# A nanobody against a universal stress protein from Algoriphagus

A phenylalanine marks this site on the target, a universal stress protein from Algoriphagus. It sits in a loop, just ahead of a serine, a proline and an arginine, so an aromatic ring and a positive charge lie within a few residues of each other. The binder was a nanobody (VHH).

Target sequence, possibly one domain of the protein: MYQKIALAIAFSPRIEALISETKRLVELFESELILIHVGKKTDELVQKLEGLVENAQLPKDRTKIIWKEGKPGKMILEACRDEKVDLLVAGALKMKVF

Starting nanobody: QVQLQESGGGLVQAGGSLRLSCAASGSIFGSGDMGWYRQAPGKQRELLASIDYYGGTDYADSVKDRFTISRDNAKNTVYLQINSLKPEDTAVYYCNSRDPDNFFDPEDYWGQGTQVTVSS

Co-folded model of the target and the binder:
């Protein structure tokens, strides 16, 4: 059903829980996963996000990371449109079906 | 609910320094991001510096070599060190908190502000 799932991600205390919840959806639907972060791309933050992906055992062959700069809501929707995302997870109780 | 209180403002001579503090109460890490803004009379509020939950910082170009943001999570406090002050830095300085996971309808929390006045 959901072939492409995106998770909008920020470096907050909830990041690991949100990754874990999204992983369950990715496994249930056998989806591709797109992680979207809006913010400056630095070597430190890239390393941190790649570590989170590895620690959560996300499917590397089906996981893509997108970095955007600008207003978070606008950039997240732009990335979802460009990648043809089916489902966006954007916080603990916030999902958007496309 | 986050409550923010700024302190450390005052009157200072050009070339001087101040350390502004922002004490947060309630759910300080509900947002994870903290920032300092200022607003001079007749001007729009401008972002000066931000610091994320993990200590990553960002600065406006106009202040990046004079201002330093830091945080002390044990004290629920964010600081702005403001050096080499100029009369143009005269403004009310505001602390801000934002939940970084609220991408589409962000709720900003603001302090009451602290006045910084720089005499020439």
């Amino acid at each position: 059903m959901y072939q492409k799932i995106a998770l909008a991600i920020a470096f907050s205390p909830r990041i690991e829980a949100l990754i874990s919840e999204t992983k369950r959806l990715v496994e249930l639907f056998e989806s591709e996963l797109i992680l979207i972060h809006v913010g400056k791309k630095t070597d430190e933050l890239v390393q941190k996000l790649e570590g989170l992906v590895e620690n959560a055992q996300l499917p590397k062959d089906r996981t893509k990371i997108i970095w955007k700069e600008g207003k978070p809501g606008k950039m997240i929707l732009e990335a979802c449109r460009d990648e043809k995302v089916d489902l966006l997870v954007a916080g603990a109780l916030k999902m958007k079906v496309f | 609910q986050v409550q923010l209180q700024e302190s450390g403002g005052g009157l200072v001579q050009a070339g001087g320094s101040l350390r502004l503090s922002c004490a947060a109460s309630g759910s300080i890490f509900g947002s994870g991001d903290m920032g300092w803004y200022r607003q001079a009379p007749g001007k729009q509020r401008e972002l000066l510096a931000s610091i994320d939950y993990y200590g990553g910082t960002d600065y406006a170009d106009s202040v990046k070599d004079r201002f330093t943001i830091s945080r002390d999570n044990a004290k629920n406090t964010v600081y702005l060190q403001i050096n080499s002050l100029k009369p143009e830095d005269t403004a009310v300085y505001y602390c801000n908190s934002r939940d970084p996971d609220n991408f589409f309808d962000p709720e900003d929390y603001w302090g009451q502000g602290t006045q910084v006045t720089v005499s020439s």

Every structure and outcome here reflects how a computer model saw the interface, and none was measured at the bench. Residues are numbered sequentially along each chain, without an antibody numbering scheme. Each mutant was built on, and compared with, the best design up to that point, which I call the baseline.

At the start, the binder's CDR2 lay against the target loop carrying Phe11, Ser12 and Pro13. Its CDR3 offered two aspartates to the target's Arg14 and laid two phenylalanines on a nonpolar patch of strand, loop and helix.

## The target's Phe11 loop and Arg14

My guess from the prediction is that Y54L+P100V weakened binding. In CDR2, Tyr54 had rested against the target's Phe11 and Ser12 and hydrogen-bonded to the Ser12 backbone, while Pro100 in CDR3 only grazed target Ala10 and Ser12. The mutant could not be placed reliably on the target. Leucine lacks both the ring and the hydroxyl, and valine removes proline's restraint on the backbone, so either could have been responsible.

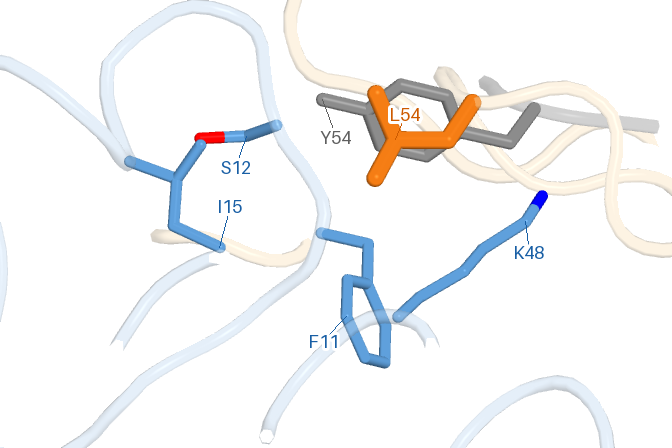
Y54L beside the target's Phe11, Ser12, Ile15 and Lys48, with the old side chain in gray, the new one in orange and target residues in blue. The close-ups each come from a single predicted structure, whose polar contacts are dashed; some don't hold up in repeat predictions, and the text doesn't count them.

With G30S+D101E applied, predicted binding was greatly reduced. Gly30 in CDR1 had no stable contact, but Asp101 in CDR3 had hydrogen-bonded to the target's Ser12 and lain against its Arg14, forming a salt bridge. No convincing complex emerged. Glutamate keeps the charge but carries it one methylene farther out, which I suspect suited that pair of partners poorly.

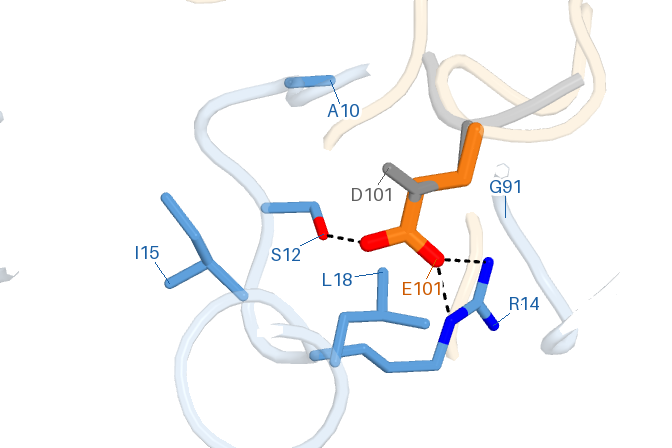
D101E with the target's Ala10, Ser12, Arg14 and Ile15.

When Y53W+N102S was made, the nanobody was predicted to bind worse. Tyr53 in CDR2 had leaned on the target's Pro13, a common pairing of an aromatic face with a proline ring, and Asn102 in CDR3 had just brushed target Lys94. The mutant's placement was uncertain. The larger indole may have fitted badly, or the asparagine may have helped shape CDR3.

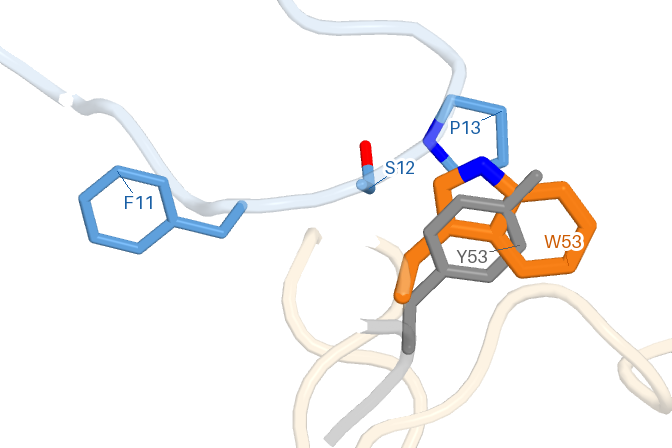
Y53W next to the target's Phe11, Ser12 and Pro13.

Versus the baseline, G30S+R98Y was probably the weaker binder in the model, which found no dependable binding mode for it. Neither Gly30 nor Arg98, at the start of CDR3, had held a consistent contact with the target, so the contacts do not explain this result.

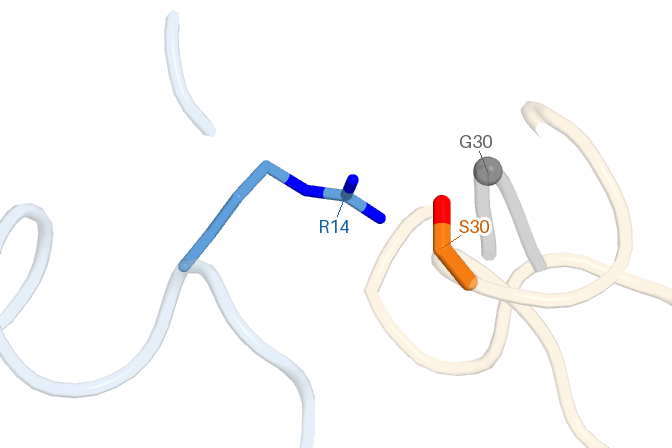
G30S near the target's Arg14, with the mutant laid onto the earlier design's pose.

Basically, G30S+Y54D pushed predicted binding sharply downward, and the complex was left unresolved. Aspartate replaced the binder's ring beside target Phe11 with a short, charged group that is costly to bury. That seems the likelier cause, since Gly30 had no contact to lose, although the two were not separated.

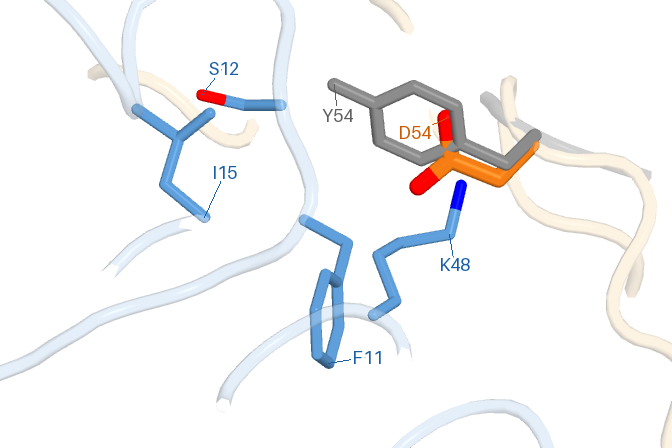
Y54D, laid onto the earlier design's pose, among the target's Phe11, Ser12, Ile15 and Lys48.

My reading of the prediction is that G30R+D101E weakened binding severely. Again the binder lost the aspartate that linked target Ser12 and Arg14, and again it had no trustworthy pose. A similar result with a different residue at position 30 added to the suspicion on the longer glutamate, though an arginine so near target Arg14 could have carried its own penalty.

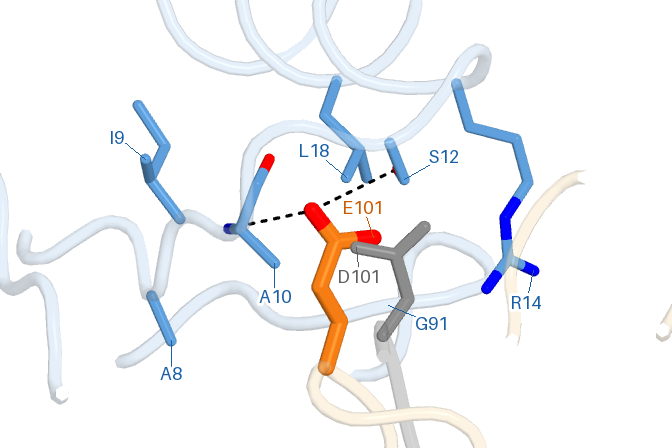
D101E in a view that includes the target's Ala8, Ile9, Ala10, Ser12 and Arg14.

## The nonpolar patch and the Glu44 helix

With F29A+F104Y applied, binding was expected to be much reduced. Phe104 in CDR3 had nestled against the target's Gly73, Ile76, Leu77 and Leu88, none of which offers a polar side chain to a tyrosine hydroxyl. Phe29 made no lasting target contact, but a phenylalanine there often supports the fold of CDR1. Either change might explain why the model could not settle on a complex.

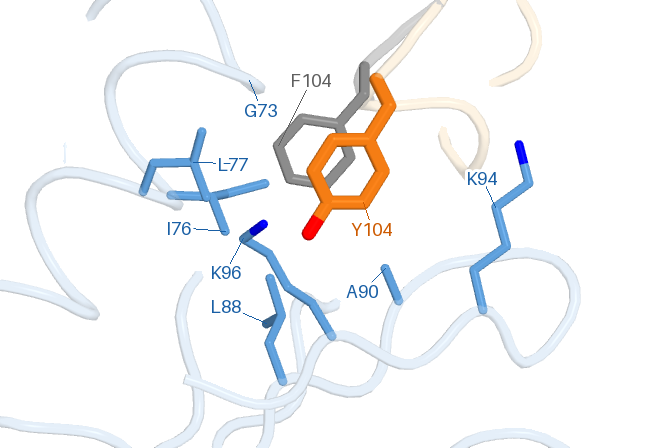
F104Y with the target's Gly73, Ile76, Leu77, Leu88 and Ala90.

Once Y54F+G56Y+T57A was made in CDR2, the nanobody was predicted to bind better. Phe54 gave up the hydrogen bond to the target's Ser12 backbone, but stayed against Phe11 and Ser12 and also reached Ile15 and Lys48. Tyr56 lay on the target's helical Glu44 and Leu45, where glycine had offered nothing. Position 57 stayed clear of the target, and the binder's Pro100 settled against target Ala10. I infer that broader aromatic coverage outweighed the lost bond, without crediting any single substitution. All three were carried into the new baseline.

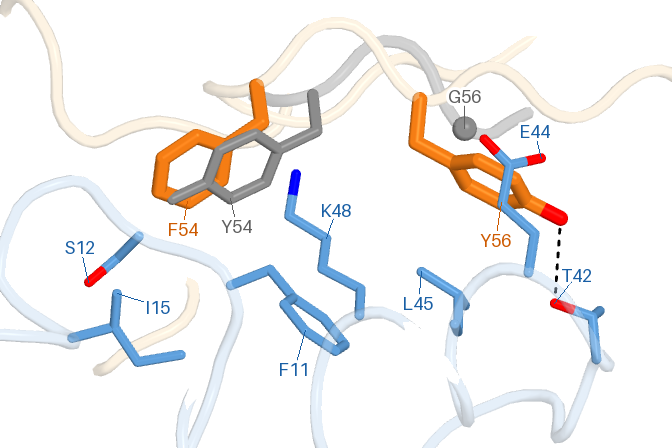
Y54F and G56Y with the target's Phe11, Ser12, Ile15, Glu44, Leu45 and Lys48.

## Arg14 and its surroundings

Against that baseline, G30W+Y56M+D101Q was modelled as a far weaker binder, with no credible placement. Glutamine removed the charge that Asp101 had paired with target Arg14, and methionine replaced the ring on target Glu44 and Leu45. Tryptophan added bulk where Gly30 had skimmed target Pro13. The lost salt bridge is a natural suspect, but it was one of several.

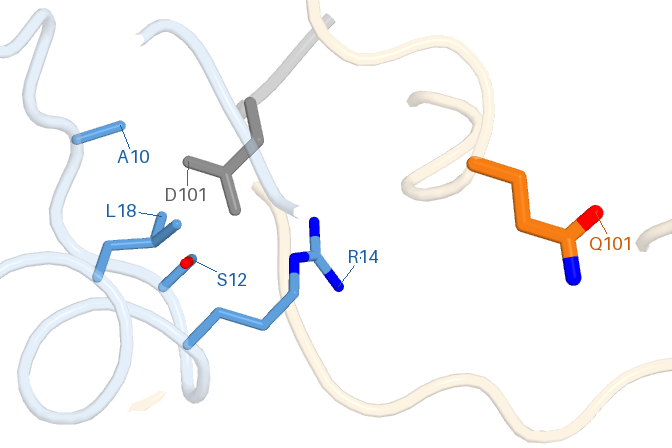
D101Q beside the target's Ala10, Ser12, Arg14 and Leu18, with the mutant laid onto the earlier design's pose.

In short, Y56M+F103N+F104Y drove computed binding steeply downward. The binder's Phe103 had touched the target's Ala8, Ile9, Ala10, Pro72, Ile76 and Ala90, with a backbone-to-backbone hydrogen bond to Gly73. A small polar asparagine would be a poor filler for that greasy hollow. The mutant also added a hydroxyl to the binder ring beside target Leu77 and Leu88 and removed Tyr56 from the helix. Its pose was undetermined, so the blame cannot be divided.

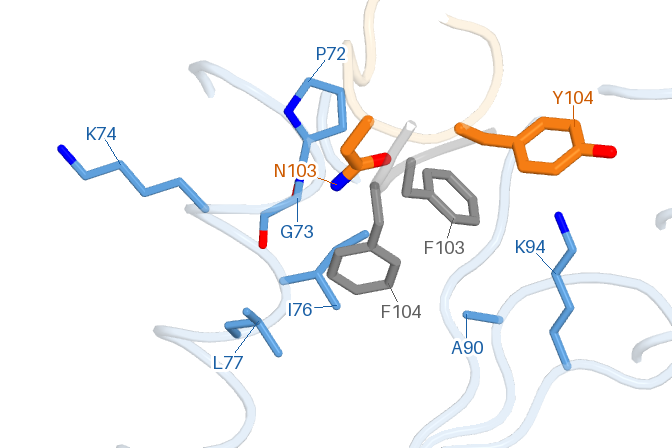
F103N and F104Y, laid onto the earlier design's pose, near the target's Pro72, Gly73, Ile76, Leu77 and Ala90.

Going by the prediction, my guess is that D33Y+D99G weakened binding greatly. Asp99 in CDR3 had formed the other salt bridge to target Arg14, and glycine would both erase it and loosen the loop. Asp33 in CDR1 had only grazed target Phe11, and a tyrosine may have crowded that spot. The model gave no firm arrangement in which to check either idea.

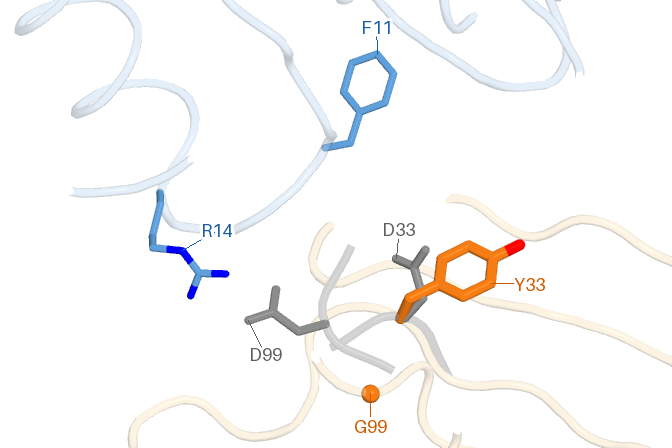
D33Y and D99G with the target's Phe11 and Arg14, the mutant laid onto the earlier design's pose.

## Between the target's Phe11 and Leu45

With S31G+D52M applied, predicted binding was greatly enhanced. Asp52 in CDR2 had hardly met the target's Phe11, whereas Met52 lay against both Phe11 and Leu45. In CDR1, Ser31 had lightly touched target Ser12, Pro13 and Arg14, and glycine kept only a glancing contact with Pro13. The binder's Pro100 lost its contact with target Ala10. Replacing a carboxylate with a flexible hydrophobic chain between two nonpolar residues is the most plausible explanation, though the glycine may have contributed. Both substitutions joined the baseline.

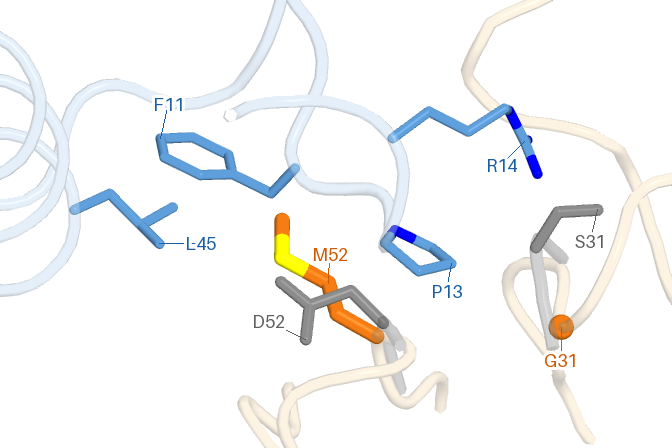
D52M and S31G with the target's Phe11, Pro13, Arg14 and Leu45.

When F54Y+Y56S+E107Q was made, the nanobody was expected to bind worse. Tyr54 kept the contacts with target Phe11, Ser12 and Lys48 and regained the hydrogen bond to the Ser12 backbone. Ser56, however, no longer reached target Glu44 and Leu45, and position 107 in CDR3 was out of contact before and after. The restored bond apparently could not make up for the uncovered helix.

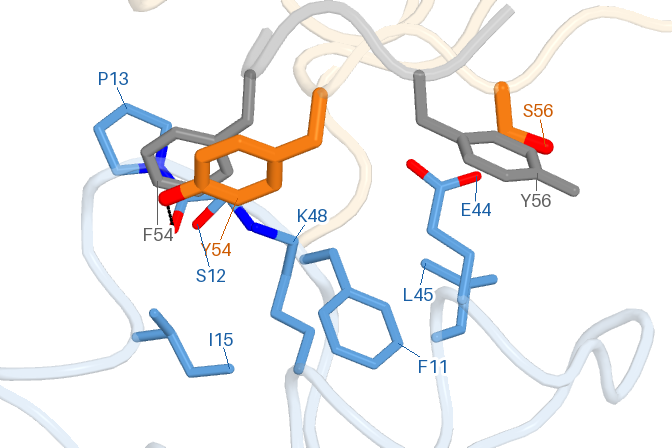
F54Y and Y56S with the target's Phe11, Ser12, Glu44, Leu45 and Lys48.

## CDR1 and the aromatic contacts

Versus the baseline, G30S+G32Y was probably the stronger binder as modelled. Neither new CDR1 side chain held a contact with the target, and position 30 lost its faint touch on target Pro13 and Arg14. The contacts shifted in CDR2, where Tyr53 gained the target's Phe11 and Ser12 while Phe54 let go of Ser12. Replacing two glycines may have stiffened CDR1 and repositioned its neighbour, but the contacts do not establish that. The pair was kept, which also suggests that G30S alone had not sunk the earlier mutants containing it.

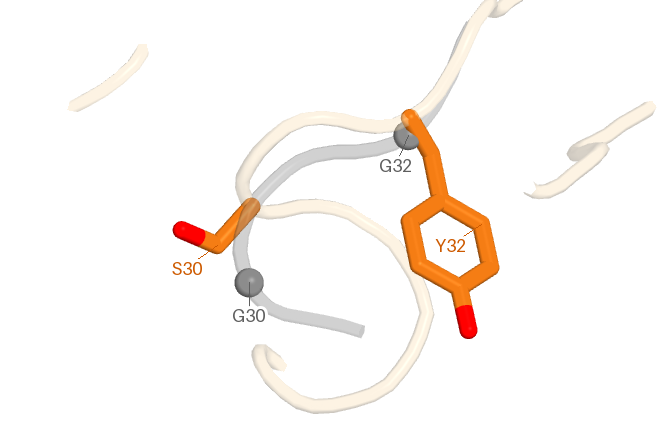
G30S and G32Y, with the old binder laid onto the new pose and no target residue close enough to be drawn.

Essentially, G31Y+F54N+Y56F pushed predicted binding a long way down. Tyr31 gained a firmer contact with target Pro13, but Asn54 lost target Phe11 and only brushed Lys48. In the baseline, the binder's Tyr56 had by now acquired a hydrogen bond to target Thr42. Phe56 lost that bond along with the Leu45 contact, keeping only Glu44. Together with the leucine and aspartate mutants, this suggested that position 54 needed a ring, and the hydroxyl at 56 may have mattered too.

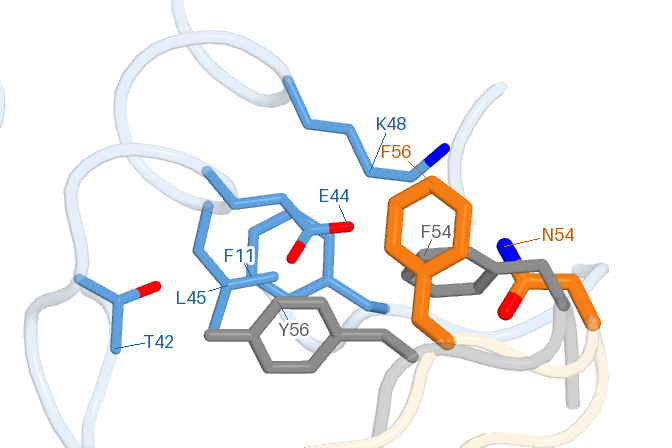
Y56F and F54N with the target's Phe11, Thr42, Glu44, Leu45 and Lys48.

My guess from the model is that F103L+F104L weakened binding considerably. Leu103 kept the backbone hydrogen bond to target Gly73 and the contacts with Ala8, Ile9 and Ile76, but lost Ala10, Pro72 and Ala90. Leu104 retained target Ile76 and Leu88 and picked up Ala90, while losing Gly73 and Leu77. Both side chains were still hydrophobic, so I infer that this patch needed the size and flat shape of at least one of the rings.

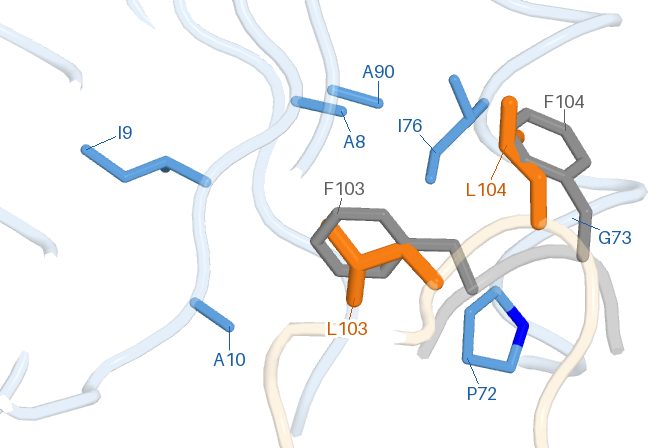
F103L and F104L with the target's Ala8, Ile9, Ala10, Pro72, Gly73, Ile76 and Ala90.

## What the target wants from a binder

The best design overall carried G30S+S31G+G32Y+D52M+Y54F+G56Y+T57A. It was predicted to bind far better than the starting nanobody, with a confidently modelled interface.

Final nanobody: QVQLQESGGGLVQAGGSLRLSCAASGSIFSGYDMGWYRQAPGKQRELLASIMYFGYADYADSVKDRFTISRDNAKNTVYLQINSLKPEDTAVYYCNSRDPDNFFDPEDYWGQGTQVTVSS

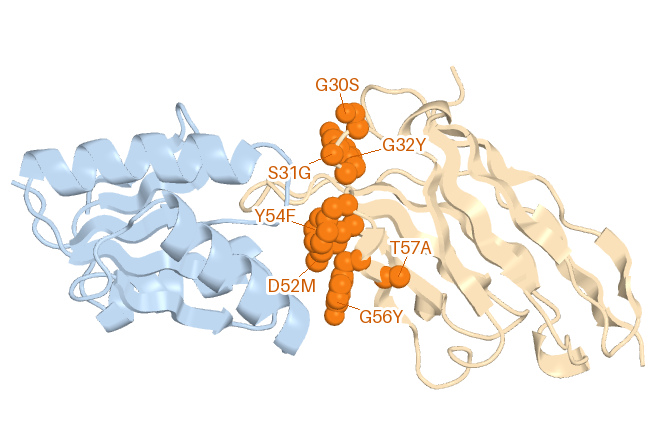
The whole final complex, with the target in pale blue, the binder in pale orange and the side chains that differ from the start as orange spheres.

In CDR3, the predictions favored keeping Phe103 and Phe104 on the nonpolar patch around target Ile76, with the backbone of 103 bonded to target Gly73. They also favored Asp99 and Asp101 facing target Arg14, with Asp101 short enough to engage Ser12 as well. The binder's Pro100, between them, rested against that same serine.

In CDR2, they favored hydrophobic and aromatic cover: Met52 between target Phe11 and Leu45, Tyr53 along Phe11 to Pro13, and Phe54 against Phe11 and Lys48. Tyr56 covered target Glu44 and Leu45 and bonded to Thr42, while the binder's unaltered Asp58 formed a salt bridge with target Lys40. Ser30, Gly31 and Tyr32 in CDR1 made little direct contact, so any benefit from them was probably indirect.

The predictions argued against smaller or more polar residues at binder positions 103 and 104, removing either aspartate facing Arg14, lengthening Asp101, and giving up the rings at 54 and 56. Every mutant combined substitutions, so these preferences are inferences from the overall pattern.